# A nanobody against the helix and strand face of a DUF7768 protein

This site asks a binder to cover exposed aromatic side chains and the edge of a β-strand while accommodating the acidic and basic residues around them. Burying greasy surface is generally favorable, but burying a charge without a partner is costly. The target was a DUF7768 domain-containing protein from the Terrabacteria group, and the binder was a nanobody. All structures and binding outcomes here were computed, and none was measured.

Target sequence: MPDNKRTLVYICSPYSGDVAANVKAAREYCRLAVEKGYIPVAPHLLYPQFMDDNNPAERKLGMSFGNALMDRCSEVWVCGDRLSSGMEAEFDRASEKNMTIKFVTEEDRCKNYGRPRIL

Starting nanobody: QVQLVESGGGLVQAGGSLKVSCAASGRLFSYLLVAWFRQAPGKEREFVSGIGKKGNANYADSVKGRFTISRDNTKNTVSLQMDSLKPEDTAVYYCAASLVINDHLIEPEDFDYWGQGTQVTVSS

Predicted structure:
């Protein structure tokens, strides 16, 4: 097996606010990453299912889990047409670590969501 | 969606100074890697200087020590202060922004958004 493990990519996209719409968009960004041959890592699709954001200790722990997972990724995708404060913190961390950062727009998501591709 | 407009070009004597500016639209501009390229007649477009969100800057060897790139994210602008200008600095200067940030972006193909350019002419 000499080659070609897929690269891990951290999916940085909105969560708070319109959570239902943001979760749908995040899943579509993750699907785009799969179609482009990446392993998407999306902590904001995972940890809210079993951790309580209203508990300050659990929120802090969840953010540290996200950071630990980002540190294992080769790239960060900053998804959407704006950055929330949480996304900005993730962007800053990726920048400090000299990670490759790619901006994935809502236009990119909409084009690919409506026209599935073979990776 | 980022639109870029350069300004501040003009005619200047050798040894003089000029400042060119890039005004941008779009919410993402302050996060993007922004660069100045230049193109002299009959030449290919070449990298001049780049700047990241934190103000971390890099320069082509030919301009290092003479040019200073800066950005003002509250005004969505990036500027290039050009000092000790030489006739060989004569070119159309282009502002460009990339949807990808890494340490290796110096080729025109790496940039997604481009302005129309502003002429800088340095006379002997």
């Amino acid at each position: 097996m000499p080659d070609n493990k897929r690269t891990l990519v951290y999916i940085c996209s909105p969560y708070s606010g319109d959570v239902a719409a943001n979760v749908k968009a995040a899943r579509e960004y993750c699907r785009l990453a799969v179609e482009k041959g990446y392993i998407p890592v999306a902590p904001h699709l995972l940890y809210p299912q079993f951790m309580d954001d209203n508990n300050p200790a659990e929120r802090k722990l969840g953010m540290s889990f996200g950071n630990a997972l980002m540190d294992r990724c080769s790239e960060v995708w900053v998804c959407g047409d704006r950055l929330s404060s949480g996304m900005e913190a993730e962007f800053d961390r990726a920048s400090e670590k000299n990670m490759t950062i790619k901006f994935v727009t809502e236009e990119d998501r909409c084009k690919n969501y409506g026209r599935p591709r073979i990776l | 969606q980022v639109q870029l407009v350069e300004s501040g070009g003009g005619l200047v004597q050798a040894g003089g100074s000029l400042k060119v500016s890039c005004a941008a639209s779009g919410r993402l501009f302050s996060y993007l890697l922004v660069a100045w390229f230049r193109q002299a007649p009959g030449k290919e477009r070449e990298f001049v200087s780049g700047i990241g969100k934190k103000g971390n800057a890099n320069y082509a060897d030919s301009v290092k020590g003479r040019f200073t790139i800066s950005r003002d994210n509250t005004k969505n602008t990036v500027s290039l202060q050009m000092d000790s200008l030489k006739p060989e600095d004569t070119a159309v200067y282009y502002c460009a922004a990339s949807l990808v940030i890494n340490d290796h972006l110096i080729e025109p193909e790496d940039f997604d958004y481009w302005g129309q350019g502003t002429q800088v002419t340095v006379s002997s």

Residues are numbered sequentially along each chain, without an antibody numbering scheme.

In the starting model, the binder's CDR1 residues Leu28, Tyr31 and Leu32 gathered around target Phe103. In CDR3, Leu99 and Ile101 made backbone hydrogen bonds to the strand bearing that phenylalanine, while Lys53 of CDR2 reached the helix bearing target Phe91. Each candidate was built from and compared with the working design, the best one up to that point.

## The strand edge and the aromatic patch

Against the target, L99E/I101V made for a far worse predicted binder. Both binder residues had leaned against target Phe103, with Ile101 also reaching target Phe91 and Ile101. No reliable pose emerged. A carboxylate beside the aromatic patch and a shorter side chain within it were both plausible liabilities.

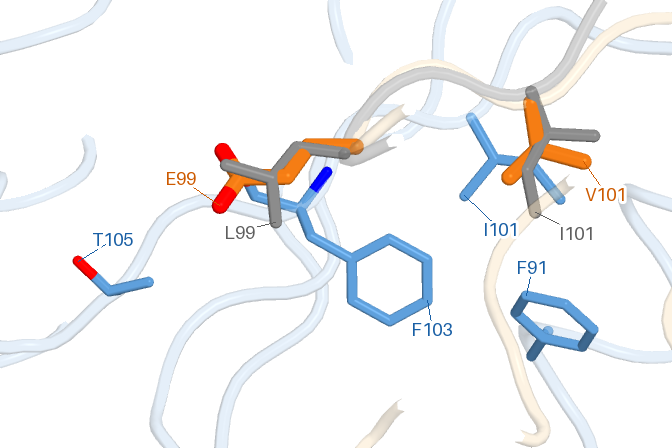
L99E/I101V near target Phe91, Ile101 and Phe103, with old side chains gray, new ones orange and target residues blue. In every panel, a dashed line is a polar contact in that particular model; the text follows the consensus of the predictions, so the two can differ.

By the model's reckoning, Y31W/V100E was much weaker than the working design. Binder Tyr31 had nestled among target Leu83, Glu88, Phe91 and Phe103, and Val100 had rested against target Lys102. The variant could not be placed with confidence, leaving open whether the larger ring crowded its niche or the glutamate suited the strand poorly.

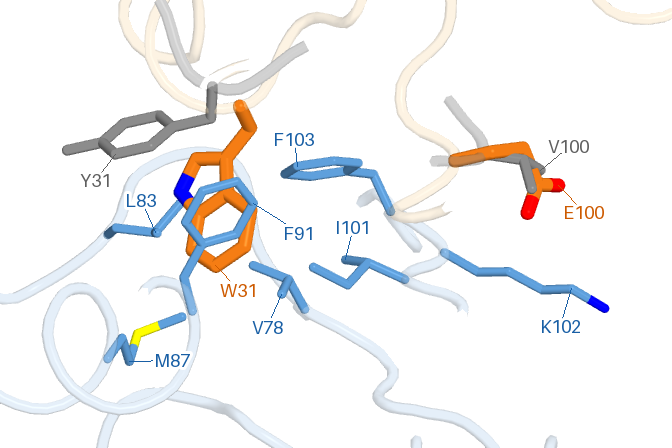
Y31W/V100E laid onto the earlier pose, near target Leu83, Phe91, Lys102 and Phe103.

Computed for R27K/Y31E was a large loss of binding. Binder Arg27 had lain against the like-charged target Arg82, and lysine preserved that charge. Glutamate at 31 exchanged a ring for an acid where target Glu88 was a neighbor, which seemed the likelier problem, although no trustworthy pose was available to check.

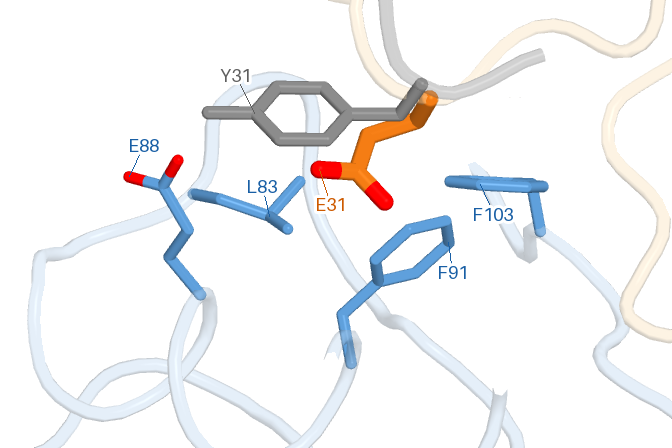
Y31E laid onto the earlier pose, near target Leu83, Glu88, Phe91 and Phe103.

Introduced into CDR3, V100D/N102T severely compromised predicted affinity. Binder Asn102 had only grazed target Thr100, whereas Val100 had lain along target Lys102. An acid might have paired with that lysine, but like the glutamate variant, this one had no convincing pose. Position 100 may have needed nonpolar contact more than an opposite charge.

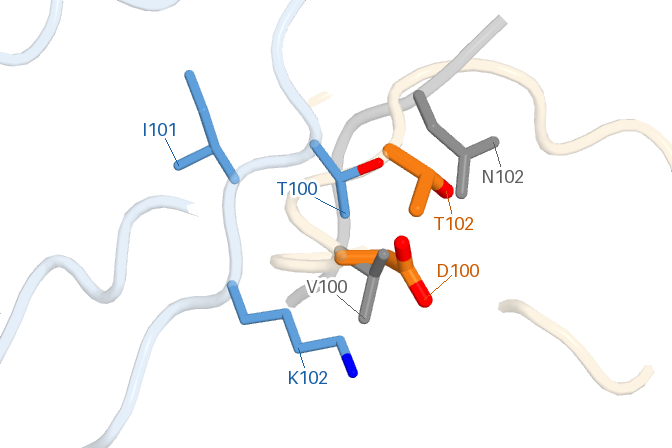
V100D/N102T laid onto the earlier pose, near target Thr100, Ile101 and Lys102.

L32I/L99V made for a much poorer binder in the prediction. Both binder leucines had touched target Phe103, and the variant's placement was uncertain. The new residues were still hydrophobic but branched closer to the backbone, suggesting that shape mattered around this ring.

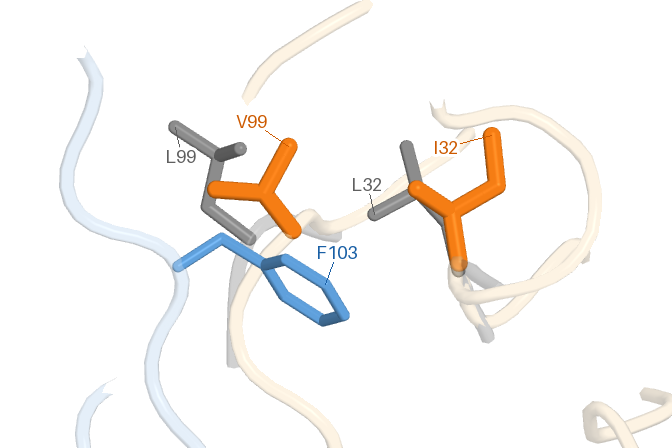
L32I/L99V laid onto the earlier pose, near target Phe103.

## The helix face and the neighboring strand

The model judged K53Y/V100T a stronger binder, and it became the working design. Binder Lys53 had formed salt bridges with target Glu88 and Asp92 and touched Phe91. Tyr53 gave up the bridges and kept the Phe91 contact, while Thr100, close to valine in shape, stayed against target Lys102. An aromatic neighbor for Phe91 may have been worth more than exposed ion pairs, but neither replacement was tested alone. In this design, binder Tyr31 also hydrogen-bonded to target Glu88.

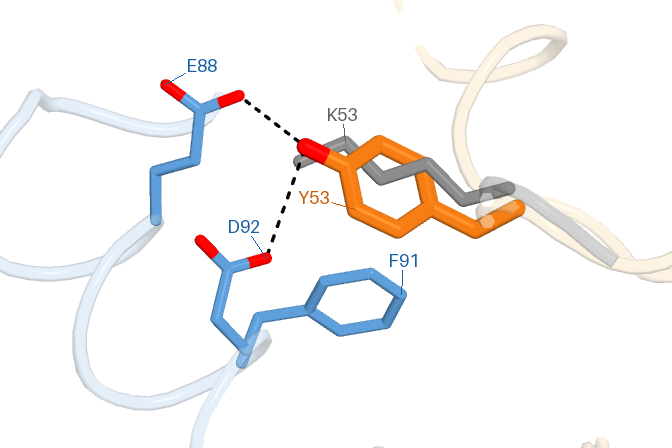
K53Y beside target Glu88, Phe91 and Asp92.

For K54N/I101V, the calculation gave weaker binding. In CDR2, Lys54 had formed a salt bridge with target Glu96, whereas Asn54 merely brushed target Ser95. Binder Val101 retained the backbone bond and the contact with target Phe103, but lost side-chain packing with target Phe91 and Ile101. Either shortening could have accounted for the decline.

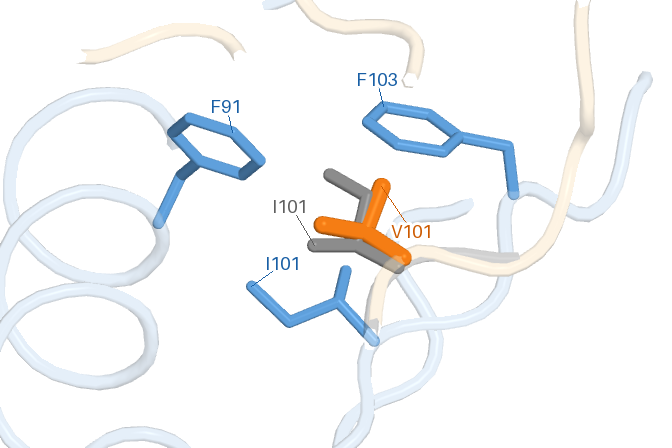
I101V beside target Phe91, Ile101 and Phe103.

## CDR1 and CDR3 around target Phe103

With L28D/Y31L, predicted affinity fell sharply. Binder Leu28 had lain against target Asp81 and Phe103, so aspartate probably brought like charges together. Leucine at 31 could supply neither a ring nor the hydrogen bond to target Glu88. No dependable pose was found to distinguish these explanations.

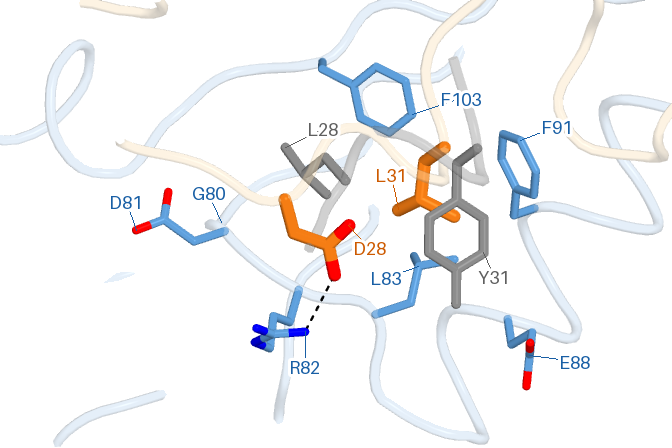
L28D/Y31L near target Asp81, Leu83, Glu88, Phe91 and Phe103.

R27K/L99I yielded a far worse predicted binder. Binder Lys27 was no longer close to target Arg82 and only skimmed Asp81, while Leu28 picked up contact with that arginine. Ile99 kept its backbone bond to target Phe103 but lost the side-chain contact, and binder Tyr31 stopped packing against target Glu88. Any relief from charge repulsion was apparently outweighed by looser packing.

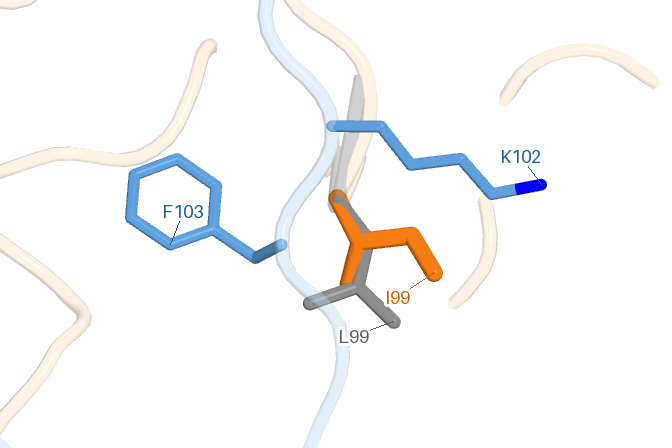
L99I beside target Lys102 and Phe103.

By the model's estimate, Y31N/I101V bound much more weakly than the working design. Binder Asn31 still touched both target phenylalanines but lost Leu83 and Glu88, including the hydrogen bond. Val101 again fell short of target Phe91 and Ile101. Binder Arg27 gained contact with target Arg82, seemingly little compensation for a thinner hydrophobic core.

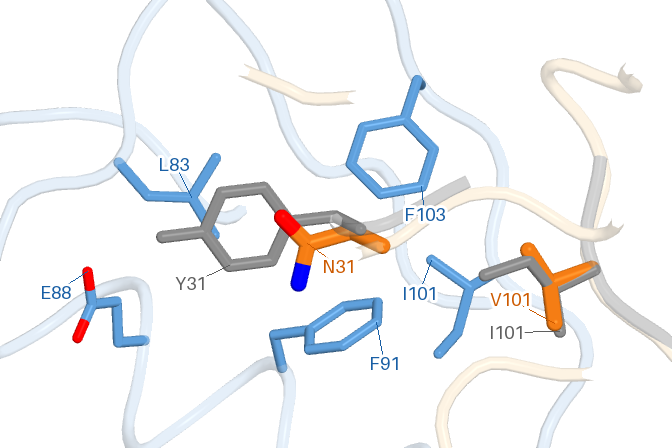
Y31N/I101V beside target Leu83, Glu88, Phe91, Ile101 and Phe103.

Binding computed for L99Q/I101W was far weaker. Binder Gln99 traded packing against target Phe103 for an extra hydrogen bond to its backbone. Trp101 lay against target Ser95 and Ile101, away from both phenylalanines, and binder Tyr31 lost its packing with target Glu88. The backbone pairing survived, suggesting that it was insufficient without cover for the rings.

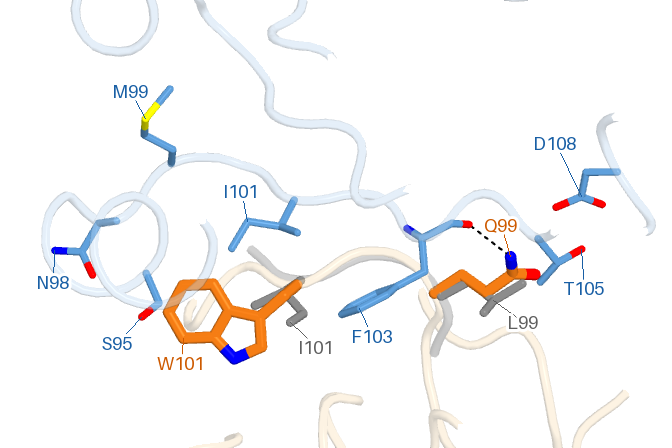
L99Q/I101W beside target Ser95, Ile101 and Phe103.

## The loops flanking target Phe91 and Lys102

Introducing Y31L/Y53N greatly reduced predicted affinity. Binder Leu31 kept the hydrophobic contacts with target Leu83, Phe91 and Phe103 but lost Glu88, and Asn53 still touched Phe91. Binder Lys54 exchanged its bridge to target Glu96 for hydrogen bonds to target Asn98 and the Ser95 backbone. With so many contacts surviving, the tyrosines' broad rings and hydroxyls may have been what was missed.

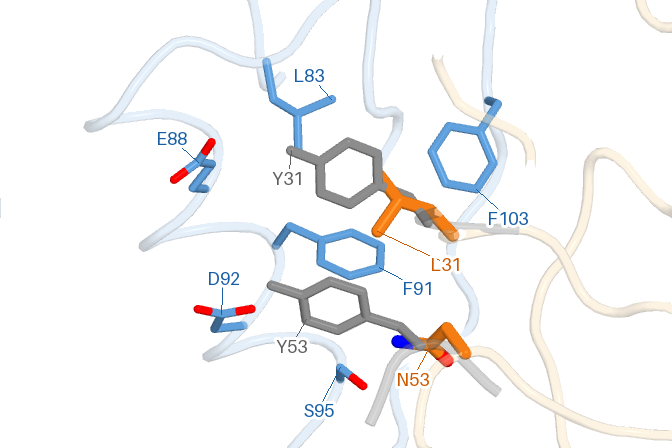
Y31L/Y53N beside target Leu83, Glu88, Phe91, Asp92 and Phe103.

K54N/T100V made for a worse binder in the model. The restored binder Val100 touched target Lys102 as threonine had, while Asn54 lost the bridge to target Glu96 and found no lasting partner. Both K54N candidates had declined, which pointed toward the lysine, though a contribution from threonine could not be excluded.

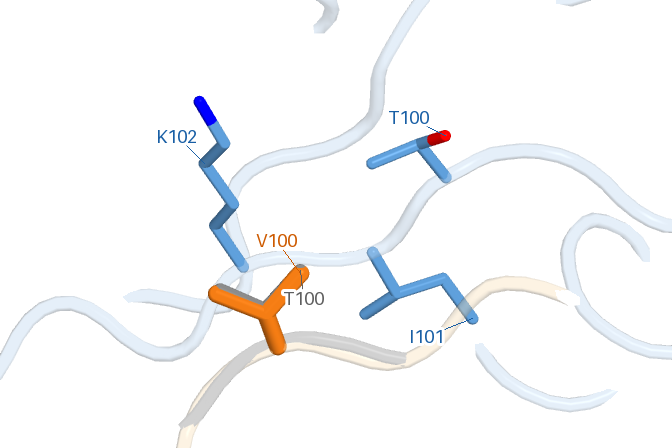
T100V beside target Thr100, Ile101 and Lys102.

## The strand and its rim

The model rated Y31L/L99W far below the working design and gave it no credible pose. Binder position 31 again lost the hydroxyl that had bonded to target Glu88, while a bulky indole replaced the leucine beside target Phe103. Every Y31L candidate had fared badly, so tryptophan could not be singled out.

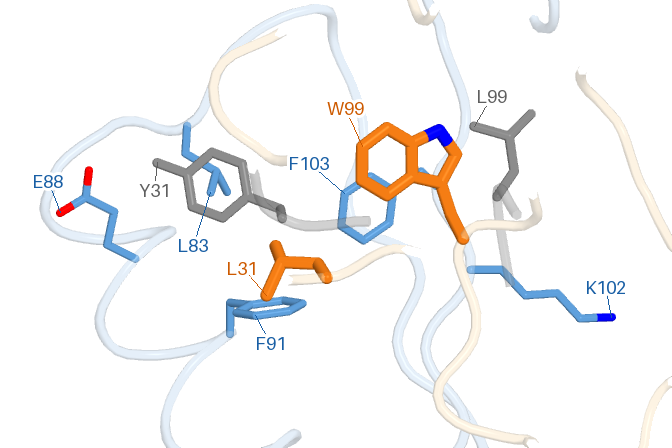
Y31L/L99W near target Leu83, Glu88, Phe91 and Phe103.

Computed for L28V/L99V was a steep drop in binding. Both binder valines still touched target Phe103, and the backbone bond at 99 held, but Val28 lost target Asp81. Elsewhere, binder Tyr31, Thr100 and Ile101 lost packing with target Glu88, Lys102 and Ile101 respectively, while Arg27 gained it with target Arg82. The smaller side chains may have let the loops settle less snugly.

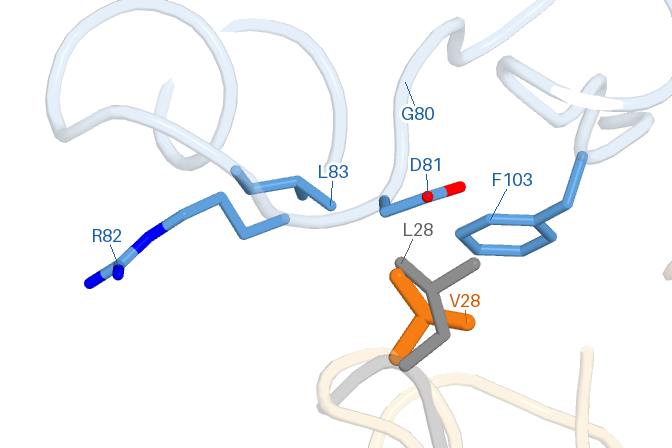
L28V beside target Asp81, Arg82, Leu83 and Phe103.

In CDR3, L99F/D103T left predicted affinity badly compromised. Binder Phe99 kept leucine's interactions with target Phe103 and added contact with Thr105. Binder Asp103 had been at the fringe of target Asn98, and threonine made no steady contact. These small changes did not explain so large a loss.

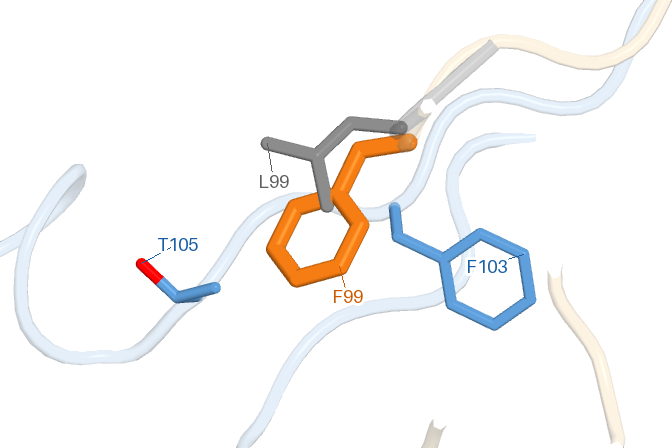
L99F beside target Phe103 and Thr105.

Against the target, L99K/N102A made for a better predicted binder and was carried forward. Binder Lys99 preserved the backbone bond and packing with target Phe103 and added a salt bridge to target Asp108. Its methylene chain probably stood in for leucine while its charged tip reached the acid. Ala102 retained only a trace of asparagine's contact with target Thr100. The bridge was an attractive explanation, but its effect was not isolated from the alanine's.

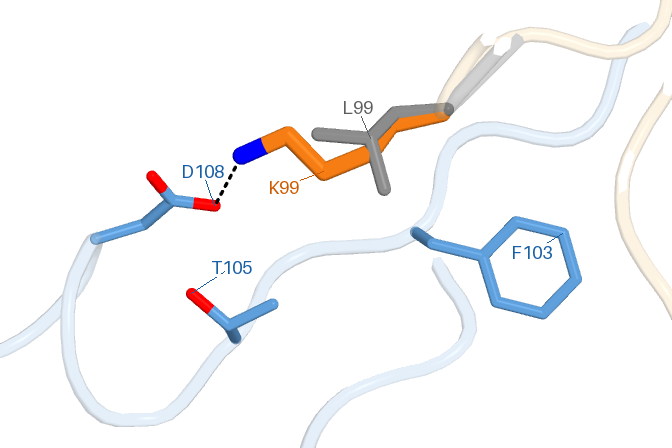
L99K beside target Phe103, Thr105 and Asp108.

By the model's reckoning, K54I/T100Y was much weaker than the new working design. Binder Lys54, by then hydrogen-bonded to target Asn98 and the Ser95 backbone, gave way to an isoleucine with no stable contact. The nanobody adopted a different pose, with Tyr100 against target Arg82, whereas threonine had met Lys102. Losing the polar anchor or adding bulk along the strand could have prompted the move.

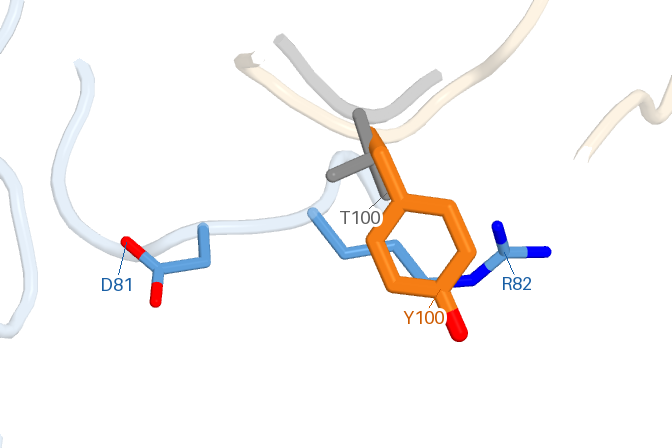
T100Y near target Asp81 and Arg82, with the old binder laid onto the new pose.

## The assembled interface

The best design carried K53Y/L99K/V100T/N102A. It was predicted to bind far better than the starting nanobody, with a confidently modelled interface in which binder Tyr53 also hydrogen-bonded to target Asp92.

Final nanobody: QVQLVESGGGLVQAGGSLKVSCAASGRLFSYLLVAWFRQAPGKEREFVSGIGYKGNANYADSVKGRFTISRDNTKNTVSLQMDSLKPEDTAVYYCAASKTIADHLIEPEDFDYWGQGTQVTVSS

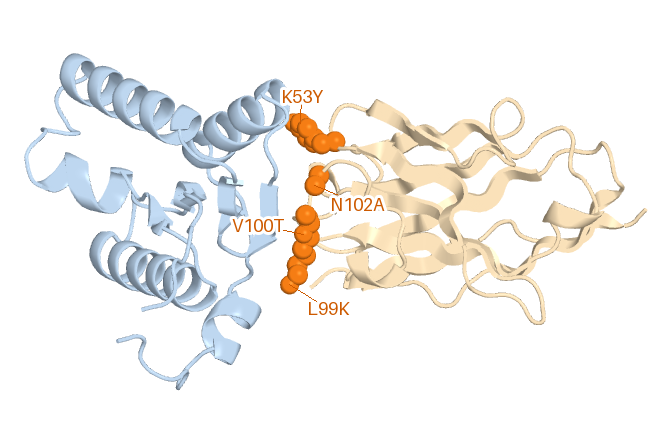
The whole final complex, with the target pale blue, the binder pale orange and side chains that differ from the start as orange spheres.

## What this target wants from a binder

Because replacements came in pairs, the preferences at single positions remain inferences. The predictions favored close cover of target Phe91 and Phe103 by binder Leu28, Tyr31, Leu32, Tyr53 and Ile101, together with backbone pairing from binder positions 99 and 101. Tyrosine suited 31 and 53, offering a ring to the aromatic patch and a hydroxyl to target Glu88 or Asp92. At 101, isoleucine reached both target rings where valine and tryptophan did not.

At the rim, the predictions favored long, flexible cations: binder Lys99 lying across target Phe103 toward Asp108, and Lys54 reaching the end of the helix. Binder position 100 appeared to suit a compact, uncharged residue against target Lys102, and alanine sufficed at 102.

The predictions argued against acids at binder positions 28, 31, 99 and 100, against shrinking the side chains around the phenylalanines, and against adding aromatic bulk at 99 through 101. Even conservative exchanges of leucine for isoleucine or valine appeared only in candidates predicted to bind much more weakly.